# Nanobody design against an Enterocloster HPr family protein

Target, an HPr family phosphocarrier protein from Enterocloster: MLMRQVDLKAMAVRPISISYLIQTANQFDCDIYMMSSRESANVKNYDEMKKVSMNMSPLVFYFKGSDEEEAGERIQRIFTLS

Starting nanobody (VHH), numbered sequentially along the chain: QVQLQESGGGLVQPGGSLRLSCAASGLTFSSNVMGWFRQAPGKEREFVAMILWAFGVTDYADSVKGRFTISRDNGKNTVYLQMDSLKPEDTAVYYCAAPTNPNGRYDVKENYDSWGQGTQVTVSS

In silico complex, binder last:
């Protein structure tokens, strides 16, 4: 199981659509979970994700499965500008 | 400052059961990760189990899957390791650990920076 923390306060943050995040997560077989100080969701579950605020920092992602390393790298890049 | 104390170790026959407890203090928020590791004589400390509290997600070393169950008590800062069908190979000092490195794997001891003192489990006829 892999954890990736995204610190939105330390970064210039581009707008991230919840639909794009879900679509990206669905490219991987592993389970993907997201947590903030207020909310938690299965990233592949649209009904859970539509209730999540993307402006909370930090966001923590958890990955469990055979492709967790690739998923972790891809998800973290969504929030990285450059 | 996080403080961890294990208990519940002892001597048990093969096929027996033990339940370990880890009492945590100094946790200031929803710590979402707690882990169990073990160290046999002459071996490196190895991963046993972890729990991700907020999602009820657990993970186990292959050598203990189906025999060990990690859980946490609601309303207490205590994590449990239920060990069933014990084998002589399970003989070790068992440690609980937290918190986790914010970027890394939970089955790697280097990503844990708070450790208990350990409790001895001996499985012998």
């Amino acid at each position: 199981m892999l954890m990736r923390q995204v610190d939105l306060k330390a970064m210039a943050v581009r707008p991230i659509s919840i639909s794009y995040l879900i679509q990206t997560a669905n490219q991987f077989d592993c389970d993907i979970y997201m947590m903030s100080s207020r909310e938690s969701a299965n990233v592949k579950n649209y009904d859970e994700m539509k209730k999540v605020s993307m402006n909370m920092s930090p966001l923590v992602f958890y990955f469990k499965g055979s492709d967790e390393e690739e998923a972790g790298e891809r998800i973290q890049r969504i929030f990285t500008l450059s | 400052q996080v403080q961890l104390q294990e208990s519940g170790g002892g001597l048990v026959q093969p096929g027996g059961s033990l339940r370990l407890s880890c009492a945590a203090s100094g946790l200031t928020f929803s710590s979402n990760v707690m882990g169990w590791f073990r160290q046999a004589p002459g071996k490196e400390r190895e991963f046993v189990a972890m729990i991700l509290w907020a999602f009820g997600v657990t993970d186990y070393a292959d050598s203990v899957k189906g025999r060990f169950t990690i859980s946490r008590d609601n309303g207490k800062n205590t994590v449990y390791l239920q060990m069933d069908s014990l084998k002589p190979e399970d003989t070790a000092v068992y440690y609980c650990a937290a918190p986790t490195n914010p970027n890394g794997r939970y089955d790697v001891k280097e990503n844990y920076d708070s450790w208990g003192q350990g409790t001895q489990v001996t499985v012998s006829s």

All structures and binding effects described here were computed rather than measured, so however plausible, they remain predictions.

## Round 1: V57Y + Y106M

The binder's Val57, in CDR2, rested against target Tyr33. In CDR3, Tyr106 touched target Met1, Met3 and Tyr62 and formed a backbone hydrogen bond with Met1. Predicted affinity held level, and the starting design remained the baseline.

Tyr57 additionally reached target Met1 and Lys64, and binder Asp59 gained a salt bridge to Lys64. Met106 kept the backbone bond, but its side chain touched only Met3. Gains and losses may have cancelled.

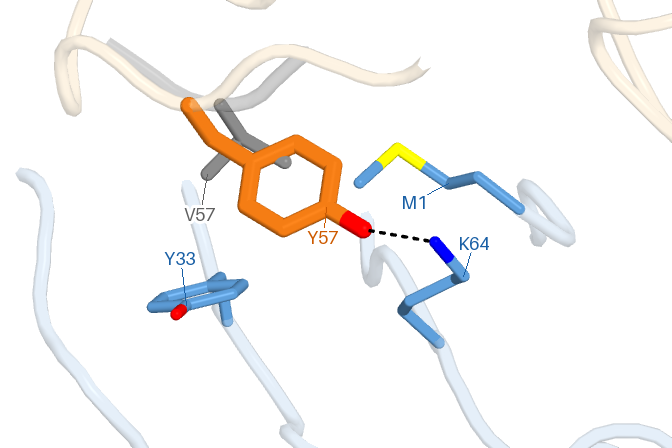
V57Y beside target Met1, Tyr33 and Lys64, with the old side chain gray, the new one orange and target residues blue. Here and below, any dashes link polar atoms that lie close in one sampled model; a bond that most other predictions lack is treated as absent in the text.

## Round 2: N101I + Y106F

In CDR3, Asn101 only grazed target Met3, while Tyr106 lay against Met1, Met3 and Tyr62. The variant ranked about the same as the baseline.

Ile101 stayed peripheral, and Phe106 reproduced the tyrosine's contacts, suggesting that the hydroxyl contributed little.

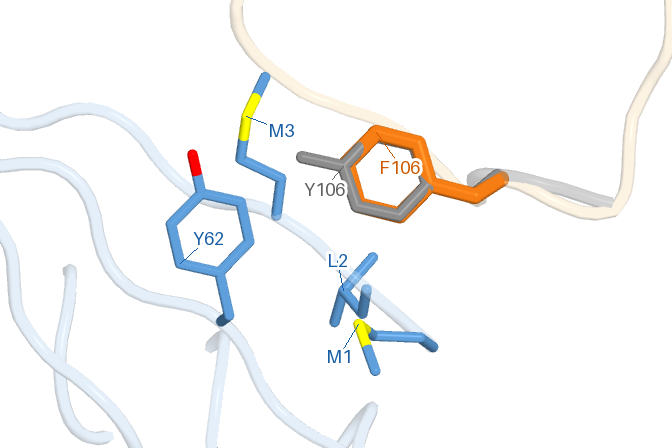
Y106F with target Met1, Leu2, Met3 and Tyr62.

## Round 3: L52S + G104T

Leu52 in CDR2 contacted target Tyr62, and Gly104 in CDR3 made a backbone hydrogen bond with target Met3. The predicted effect was negative.

The complex could not be modelled reliably. Serine may have removed useful nonpolar contact, or threonine may have crowded the closely paired backbones.

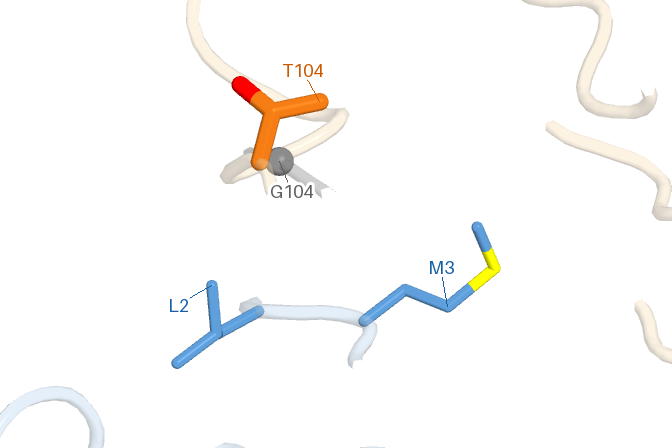
G104T with target Leu2 and Met3.

## Round 4: M50Q + N101V

Met50 in CDR2 leaned on target Met1, and Asn101 sat at the fringe of target Met3. Replacing both left predicted affinity essentially unchanged.

Gln50 still touched Met1, and Val101 remained marginal. Neither position appeared sensitive to these changes in polarity.

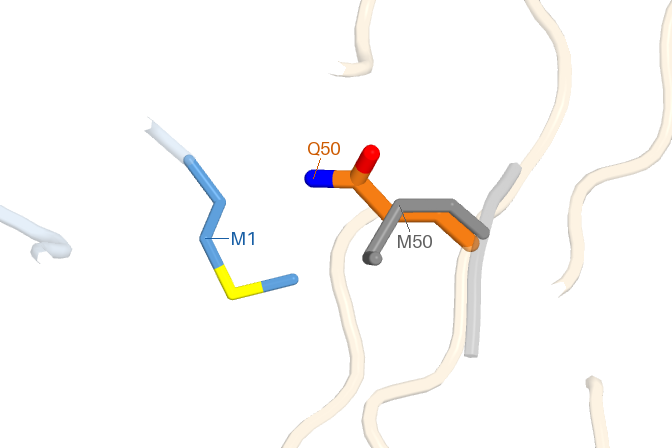
M50Q with target Met1.

## Round 5: N32V + G104S

Asn32 in CDR1 touched target Met35, while Gly104 was hydrogen-bonded to the backbone of target Met3. This pair underperformed in silico.

No dependable binding geometry emerged. Even a small side chain might hinder the backbone approach at 104, although Val32 could also have been responsible.

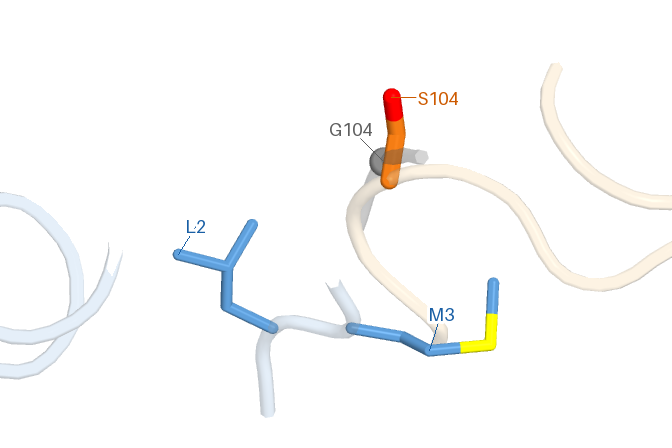
G104S with target Leu2 and Met3.

## Round 6: N32L + D59L

Asn32 lay against target Met35, and Asp59 in CDR2 only skirted target Met1 and Lys64. The variant was expected to be a weaker binder.

Its placement was too uncertain to assign contacts. Leu32 may have fitted poorly, or losing a negative charge near Lys64 may have mattered.

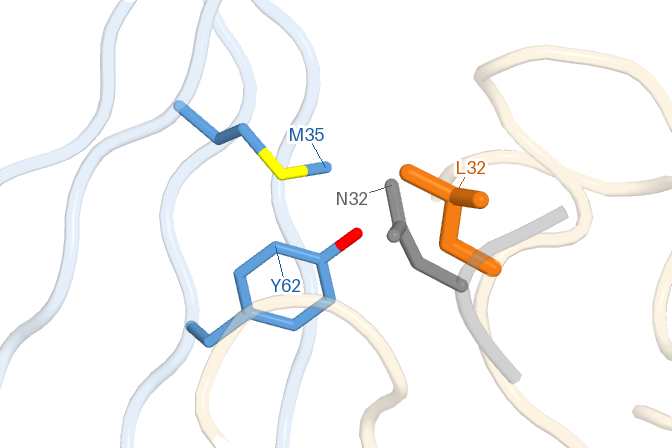
N32L with target Met35 and Tyr62.

## Round 7: P99V + Y106V

Pro99 in CDR3 had no consistent contact with the target, whereas Tyr106 touched target Met1, Met3 and Tyr62. Predicted affinity rose sharply, and this design became the baseline.

Val99 now met Met3. Val106 gave up Tyr62 but retained both methionines and the backbone bond to Met1. Binder Phe55 lost target Met35, and binder Asn103 lost its hydrogen bond to the target Gln5 backbone. Compact nonpolar side chains around Met3 plausibly improved the fit, and removing proline may have let the loop settle differently. Neither replacement was tested alone.

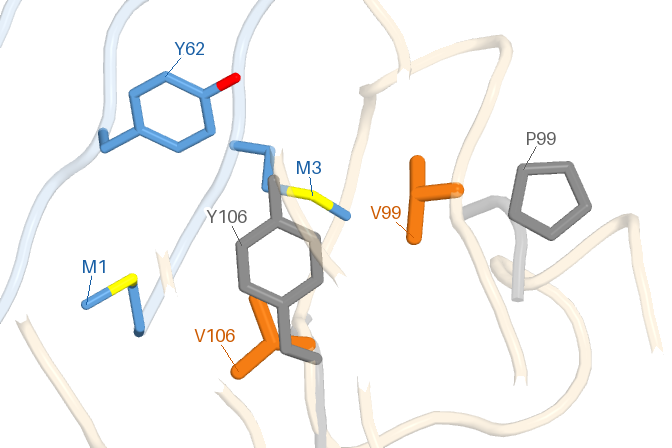
Y106V and P99V with target Met1, Met3 and Tyr62.

## Round 8: F29L + G104R

In the new baseline, Phe29 in CDR1 covered target Met35, Ser36, Ser37 and Pro58, and Gly104 still bonded to the Met3 backbone. The variant ranked far worse.

There was no trustworthy model of the complex. Arginine may have obstructed the backbone pairing, while leucine offered less surface than the aromatic ring.

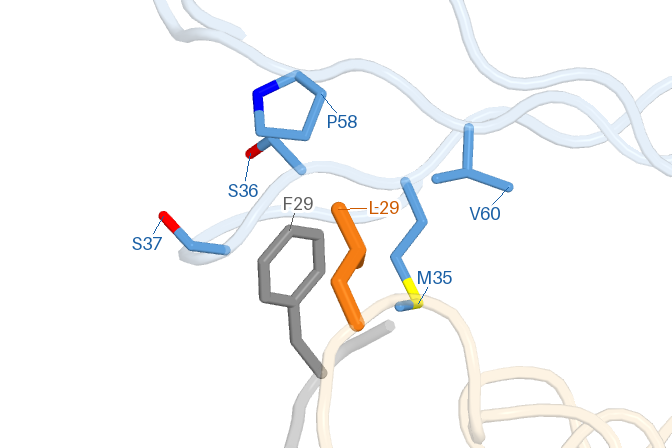
F29L with target Met35, Ser36, Ser37, Pro58 and Val60.

## Round 9: F55D + G104R

The ring of Phe55 in CDR2 lay over target Tyr33, Ser40 and Ala41, and Gly104 paired with target Met3. The predicted effect was strongly negative.

The binder could not be placed with confidence. A charged aspartate is a poor substitute for a ring on a largely nonpolar patch, but Arg104 might account for the decline by itself.

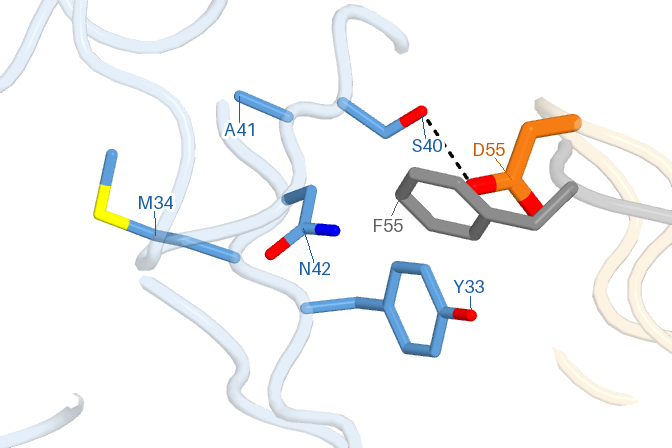
F55D with target Tyr33, Met34, Ser40, Ala41 and Asn42.

## Round 10: T58P + R105S

Thr58 in CDR2 hydrogen-bonded through its backbone to target Lys64. Arg105 in CDR3 formed salt bridges with Glu68 and Glu69 on a target helix. In silico, the variant matched the baseline.

Pro58 preserved the bond, while Ser105 merely brushed its neighbours. Binder Asp59 gained a hydrogen bond to the target Met1 backbone, and binder Val57 lost contact with Met1. The salt bridges seemed dispensable, perhaps because water competes well for exposed charges.

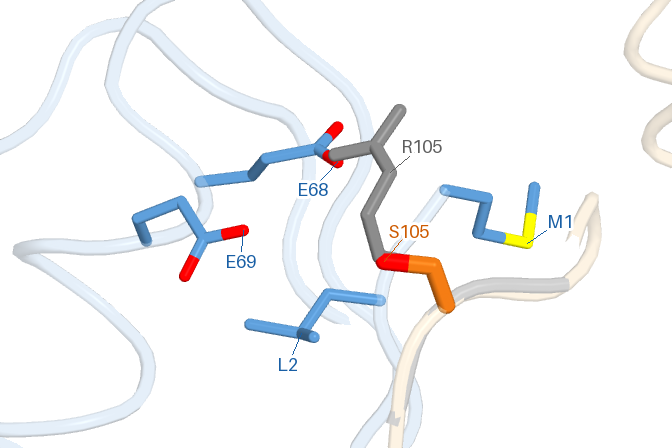
R105S with target Met1, Leu2, Glu68 and Glu69.

## Round 11: R105Y + V106G

Arg105 engaged target Glu68 and Glu69, while Val106 touched Met1 and Met3 and bonded to the Met1 backbone. The predicted effect was neutral.

Tyr105 lay against target Leu2 and Glu68 and hydrogen-bonded to Glu69. Gly106 retained only the backbone bond. The new aromatic contact may have offset the missing valine side chain.

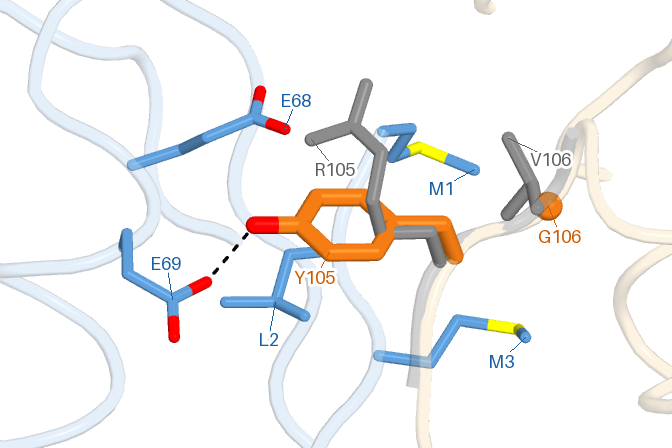
R105Y and V106G with target Met1, Leu2, Met3, Glu68 and Glu69.

## Round 12: V57A + G104R

Val57 touched target Met1 and Tyr33 in this baseline, and Gly104 held the backbone of Met3. Predicted affinity fell steeply.

Again the binding mode was unresolved. Alanine may have weakened the nonpolar contact, but the same result with different partner replacements pointed to Arg104 as the likely common cause.

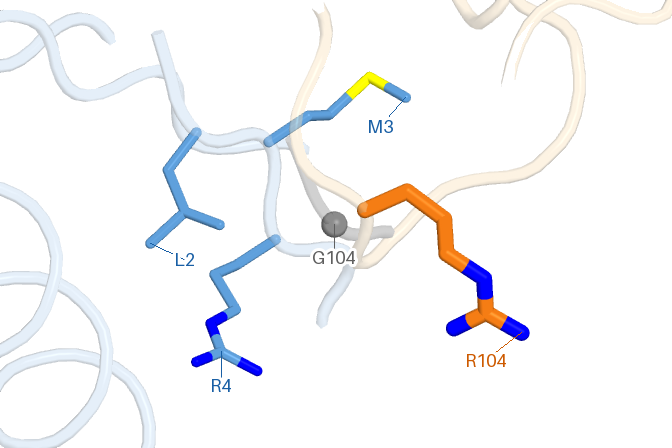
G104R with target Leu2, Met3 and Arg4.

## Round 13: P102I + G104P

Pro102 in CDR3 contacted target Met3, Gln5 and Val60 and made a backbone hydrogen bond with Gln5. Gly104 made one with Met3. The variant was expected to be a much weaker binder.

No reliable arrangement was found. Proline lacks an amide hydrogen and restricts the backbone, so it could have disrupted pairing at 104. Ile102 may also have loosened the loop.

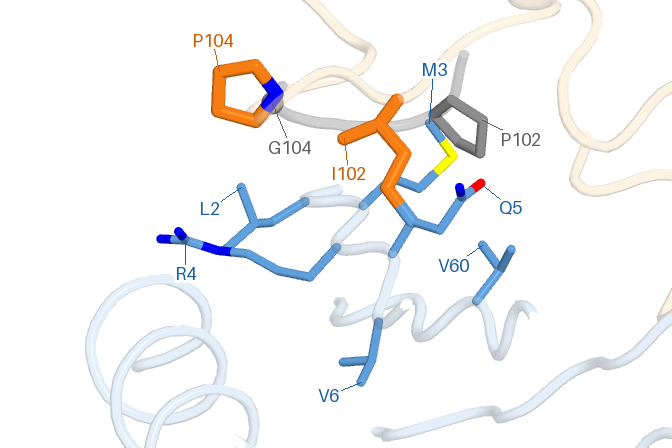
P102I and G104P with target Leu2, Met3, Arg4, Gln5, Val6 and Val60.

## Round 14: R105Y + V106T

Arg105 was salt-bridged to target Glu68 and Glu69, and Val106 sat against Met1 and Met3. This combination outperformed the baseline in silico and took its place, carrying Val99 forward.

Tyr105 repeated its round 11 contacts with Leu2, Glu68 and Glu69. Thr106 kept valine's contacts and added a hydrogen bond to the Met1 backbone, although binder Pro102 lost its bond with target Gln5. Round 11 differed only in having glycine at 106, so threonine was favored over glycine there, probably because it combines valine's shape with a hydroxyl. Tyr105's own contribution remained unresolved.

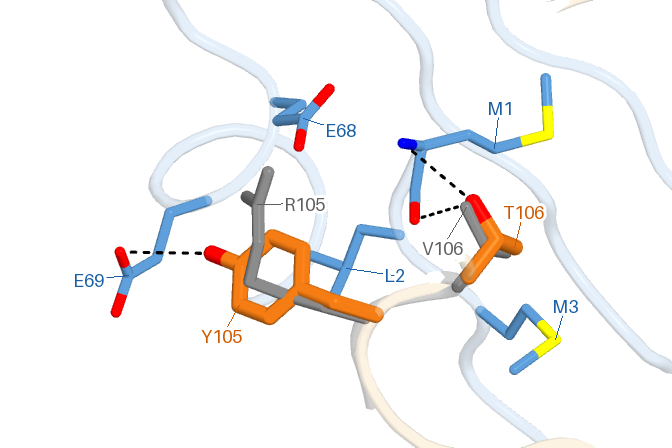
R105Y and V106T with target Met1, Leu2, Met3, Glu68 and Glu69.

## Round 15: Y105T + N111Q

Tyr105 spanned target Leu2, Glu68 and Glu69, while Asn111 in CDR3 made only glancing contact with Met3. The pair underperformed by a wide margin in silico.

Thr105 touched target Arg4 instead, and Gln111 pressed against Met3. Binder Gly104 lost its backbone bond to Met3, binder Val33 lost Met3, and binder Val57 lost Met1, suggesting a shifted interface. Since serine at 105 had been tolerated in round 10, side-chain shortening alone seemed an incomplete explanation. Gln111 may have intruded near Met3.

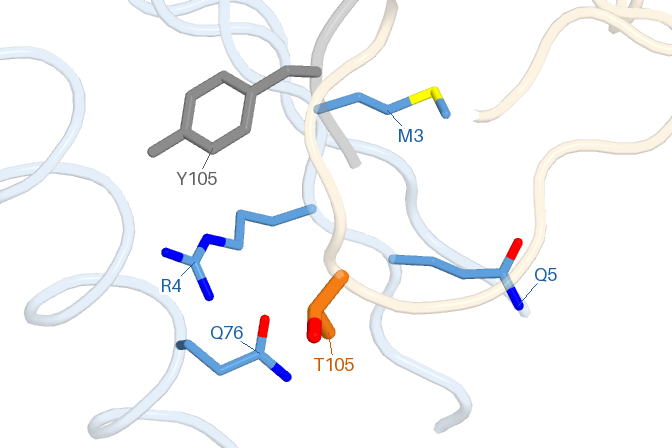
Y105T with target Met3, Arg4, Gln5 and Gln76, the old binder laid onto the new pose.

## Round 16: N32P + G104A

By now Asn32 only brushed target Met35 and Tyr62, while Gly104 maintained its bond with Met3. The predicted effect was large and negative.

Pro32 contacted both residues more fully, and Ala104 kept the bond. Binder Pro102 gained backbone bonds with target Arg4 and Gln5, and binder Asp59 reached target Lys64. However, the binder's Val33, Ala54 and Pro102 lost target Tyr62, Met35 and Met3, respectively. Either replacement could have disturbed nonpolar packing that the added hydrogen bonds did not make up for.

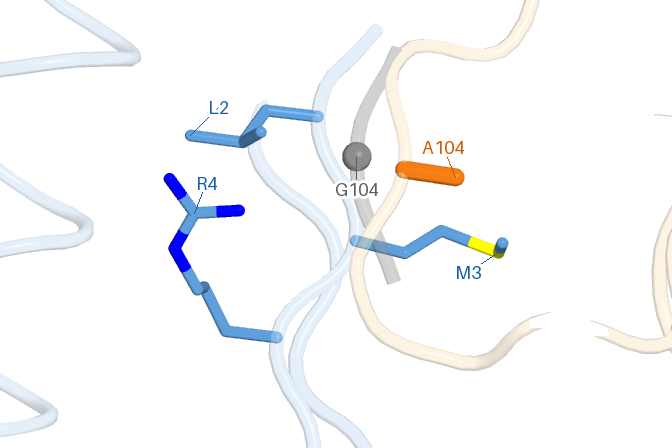
G104A with target Leu2, Met3 and Arg4.

## Round 17: F55L + N111S

Phe55 covered target Tyr33, Ser40 and Ala41, and Asn111 lay at the margin of Met3. The variant ranked worse.

Leu55 traded Ala41 for Met35, and Ser111 stayed marginal. Binder Pro102 and Asn103 gained hydrogen bonds to the target Gln5 backbone, but binder Phe29 lost Met35 and binder Val57 lost Met1. A flat ring may suit the Tyr33 patch better than leucine does, though Ser111 could not be excluded as the cause.

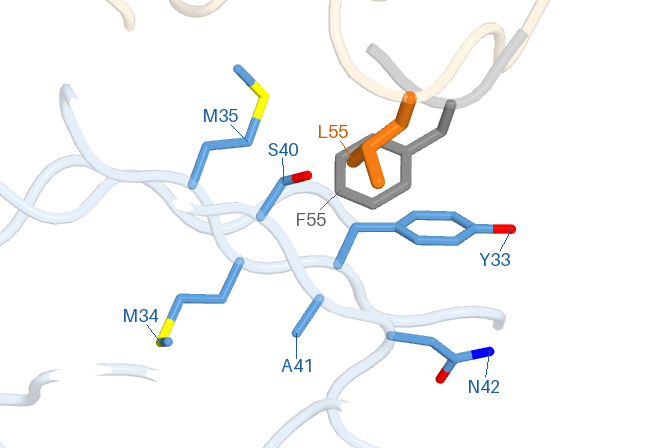
F55L with target Tyr33, Met34, Met35, Ser40, Ala41 and Asn42.

## Round 18: N103E + Y105W

Asn103 in CDR3 lightly touched target Met3 and Arg4. Tyr105 contacted Leu2 and Glu68 and hydrogen-bonded to Glu69. The variant was expected to bind about as well as the baseline.

Glu103 lay along Arg4, forming a salt bridge with it and a hydrogen bond to the target Gln5 backbone. Trp105 touched Leu2 and Glu69 without tyrosine's hydrogen bond. These changes may have balanced, or both may have mattered little.

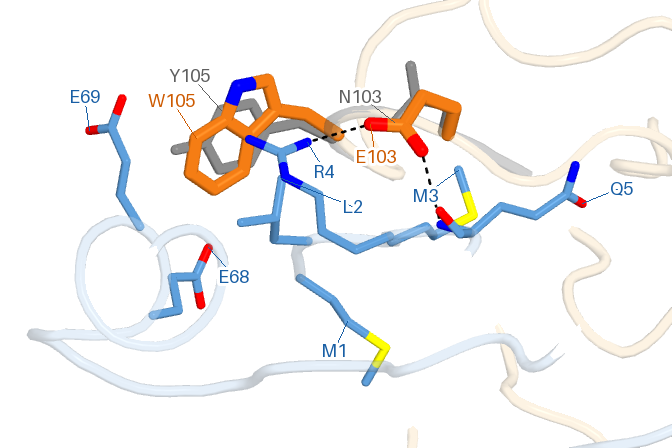
Y105W and N103E with target Met1, Leu2, Met3, Arg4, Gln5, Glu68 and Glu69.

## Round 19: V33K + P102L

Binder Val33 in CDR1 touched target Met3 and Tyr62, and Pro102 rested against target Met3 and Val60. Predicted affinity dropped markedly.

Lys33 contacted and hydrogen-bonded to Tyr62, while Leu102 touched Gln5 and Val60. Leu102 and binder Asn103 both bonded to the Gln5 backbone. Neither new residue retained Met3, and binder Ala54 and Val57 lost target Met35 and Met1, respectively. Placing a charge on this nonpolar surface, releasing proline's constraint, or both probably degraded the fit.

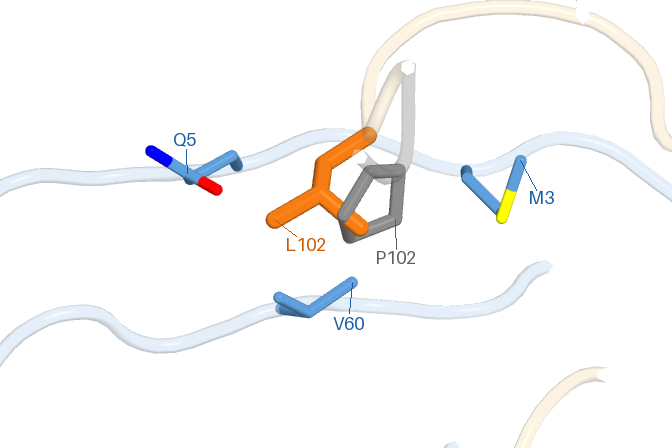
P102L with target Met3, Gln5 and Val60.

## The final design and what this target wants

The round 14 design, P99V + R105Y + V106T relative to the start, was the best overall. It ranked far better than the starting nanobody, with moderate confidence in its predicted interface.

Final sequence: QVQLQESGGGLVQPGGSLRLSCAASGLTFSSNVMGWFRQAPGKEREFVAMILWAFGVTDYADSVKGRFTISRDNGKNTVYLQMDSLKPEDTAVYYCAAVTNPNGYTDVKENYDSWGQGTQVTVSS

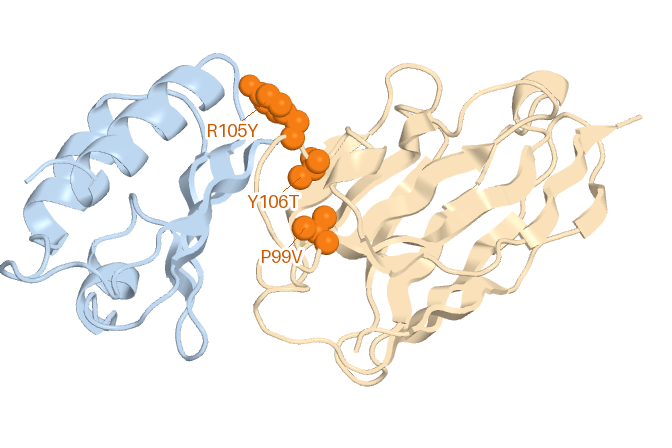
The whole final complex, with the target pale blue, the binder pale orange and side chains that differ from the start as orange spheres.

The predictions favor a CDR3 that pairs with the target's N-terminal backbone, Gly104 with Met3 and Thr106 with Met1, while the binder's compact Val33, Val99 and Pro102 surround the Met3 side chain. At 106, they favor a small branched residue, with threonine offering an extra hydrogen bond. Position 105 accepted arginine, serine, tyrosine or tryptophan in different combinations, so a salt bridge to the target's helix appears optional.

On the neighbouring surface, the models support keeping binder Phe29 over target Met35 and Pro58, and binder Phe55 over target Tyr33. The binder's nonpolar Leu52, Ala54 and Val57 fill in around them, and its backbone at 58 holds target Lys64.

The clearest thing to avoid is replacing Gly104, since every variant that did so ranked worse. Changes at binder positions 32, 55 and 102, and a charge at binder position 33, also call for caution. All replacements came in pairs, so these lessons are inferences, but overall the predictions favor preserving backbone pairing and nonpolar fit around target Met1 and Met3 over adding polar contacts at the edges.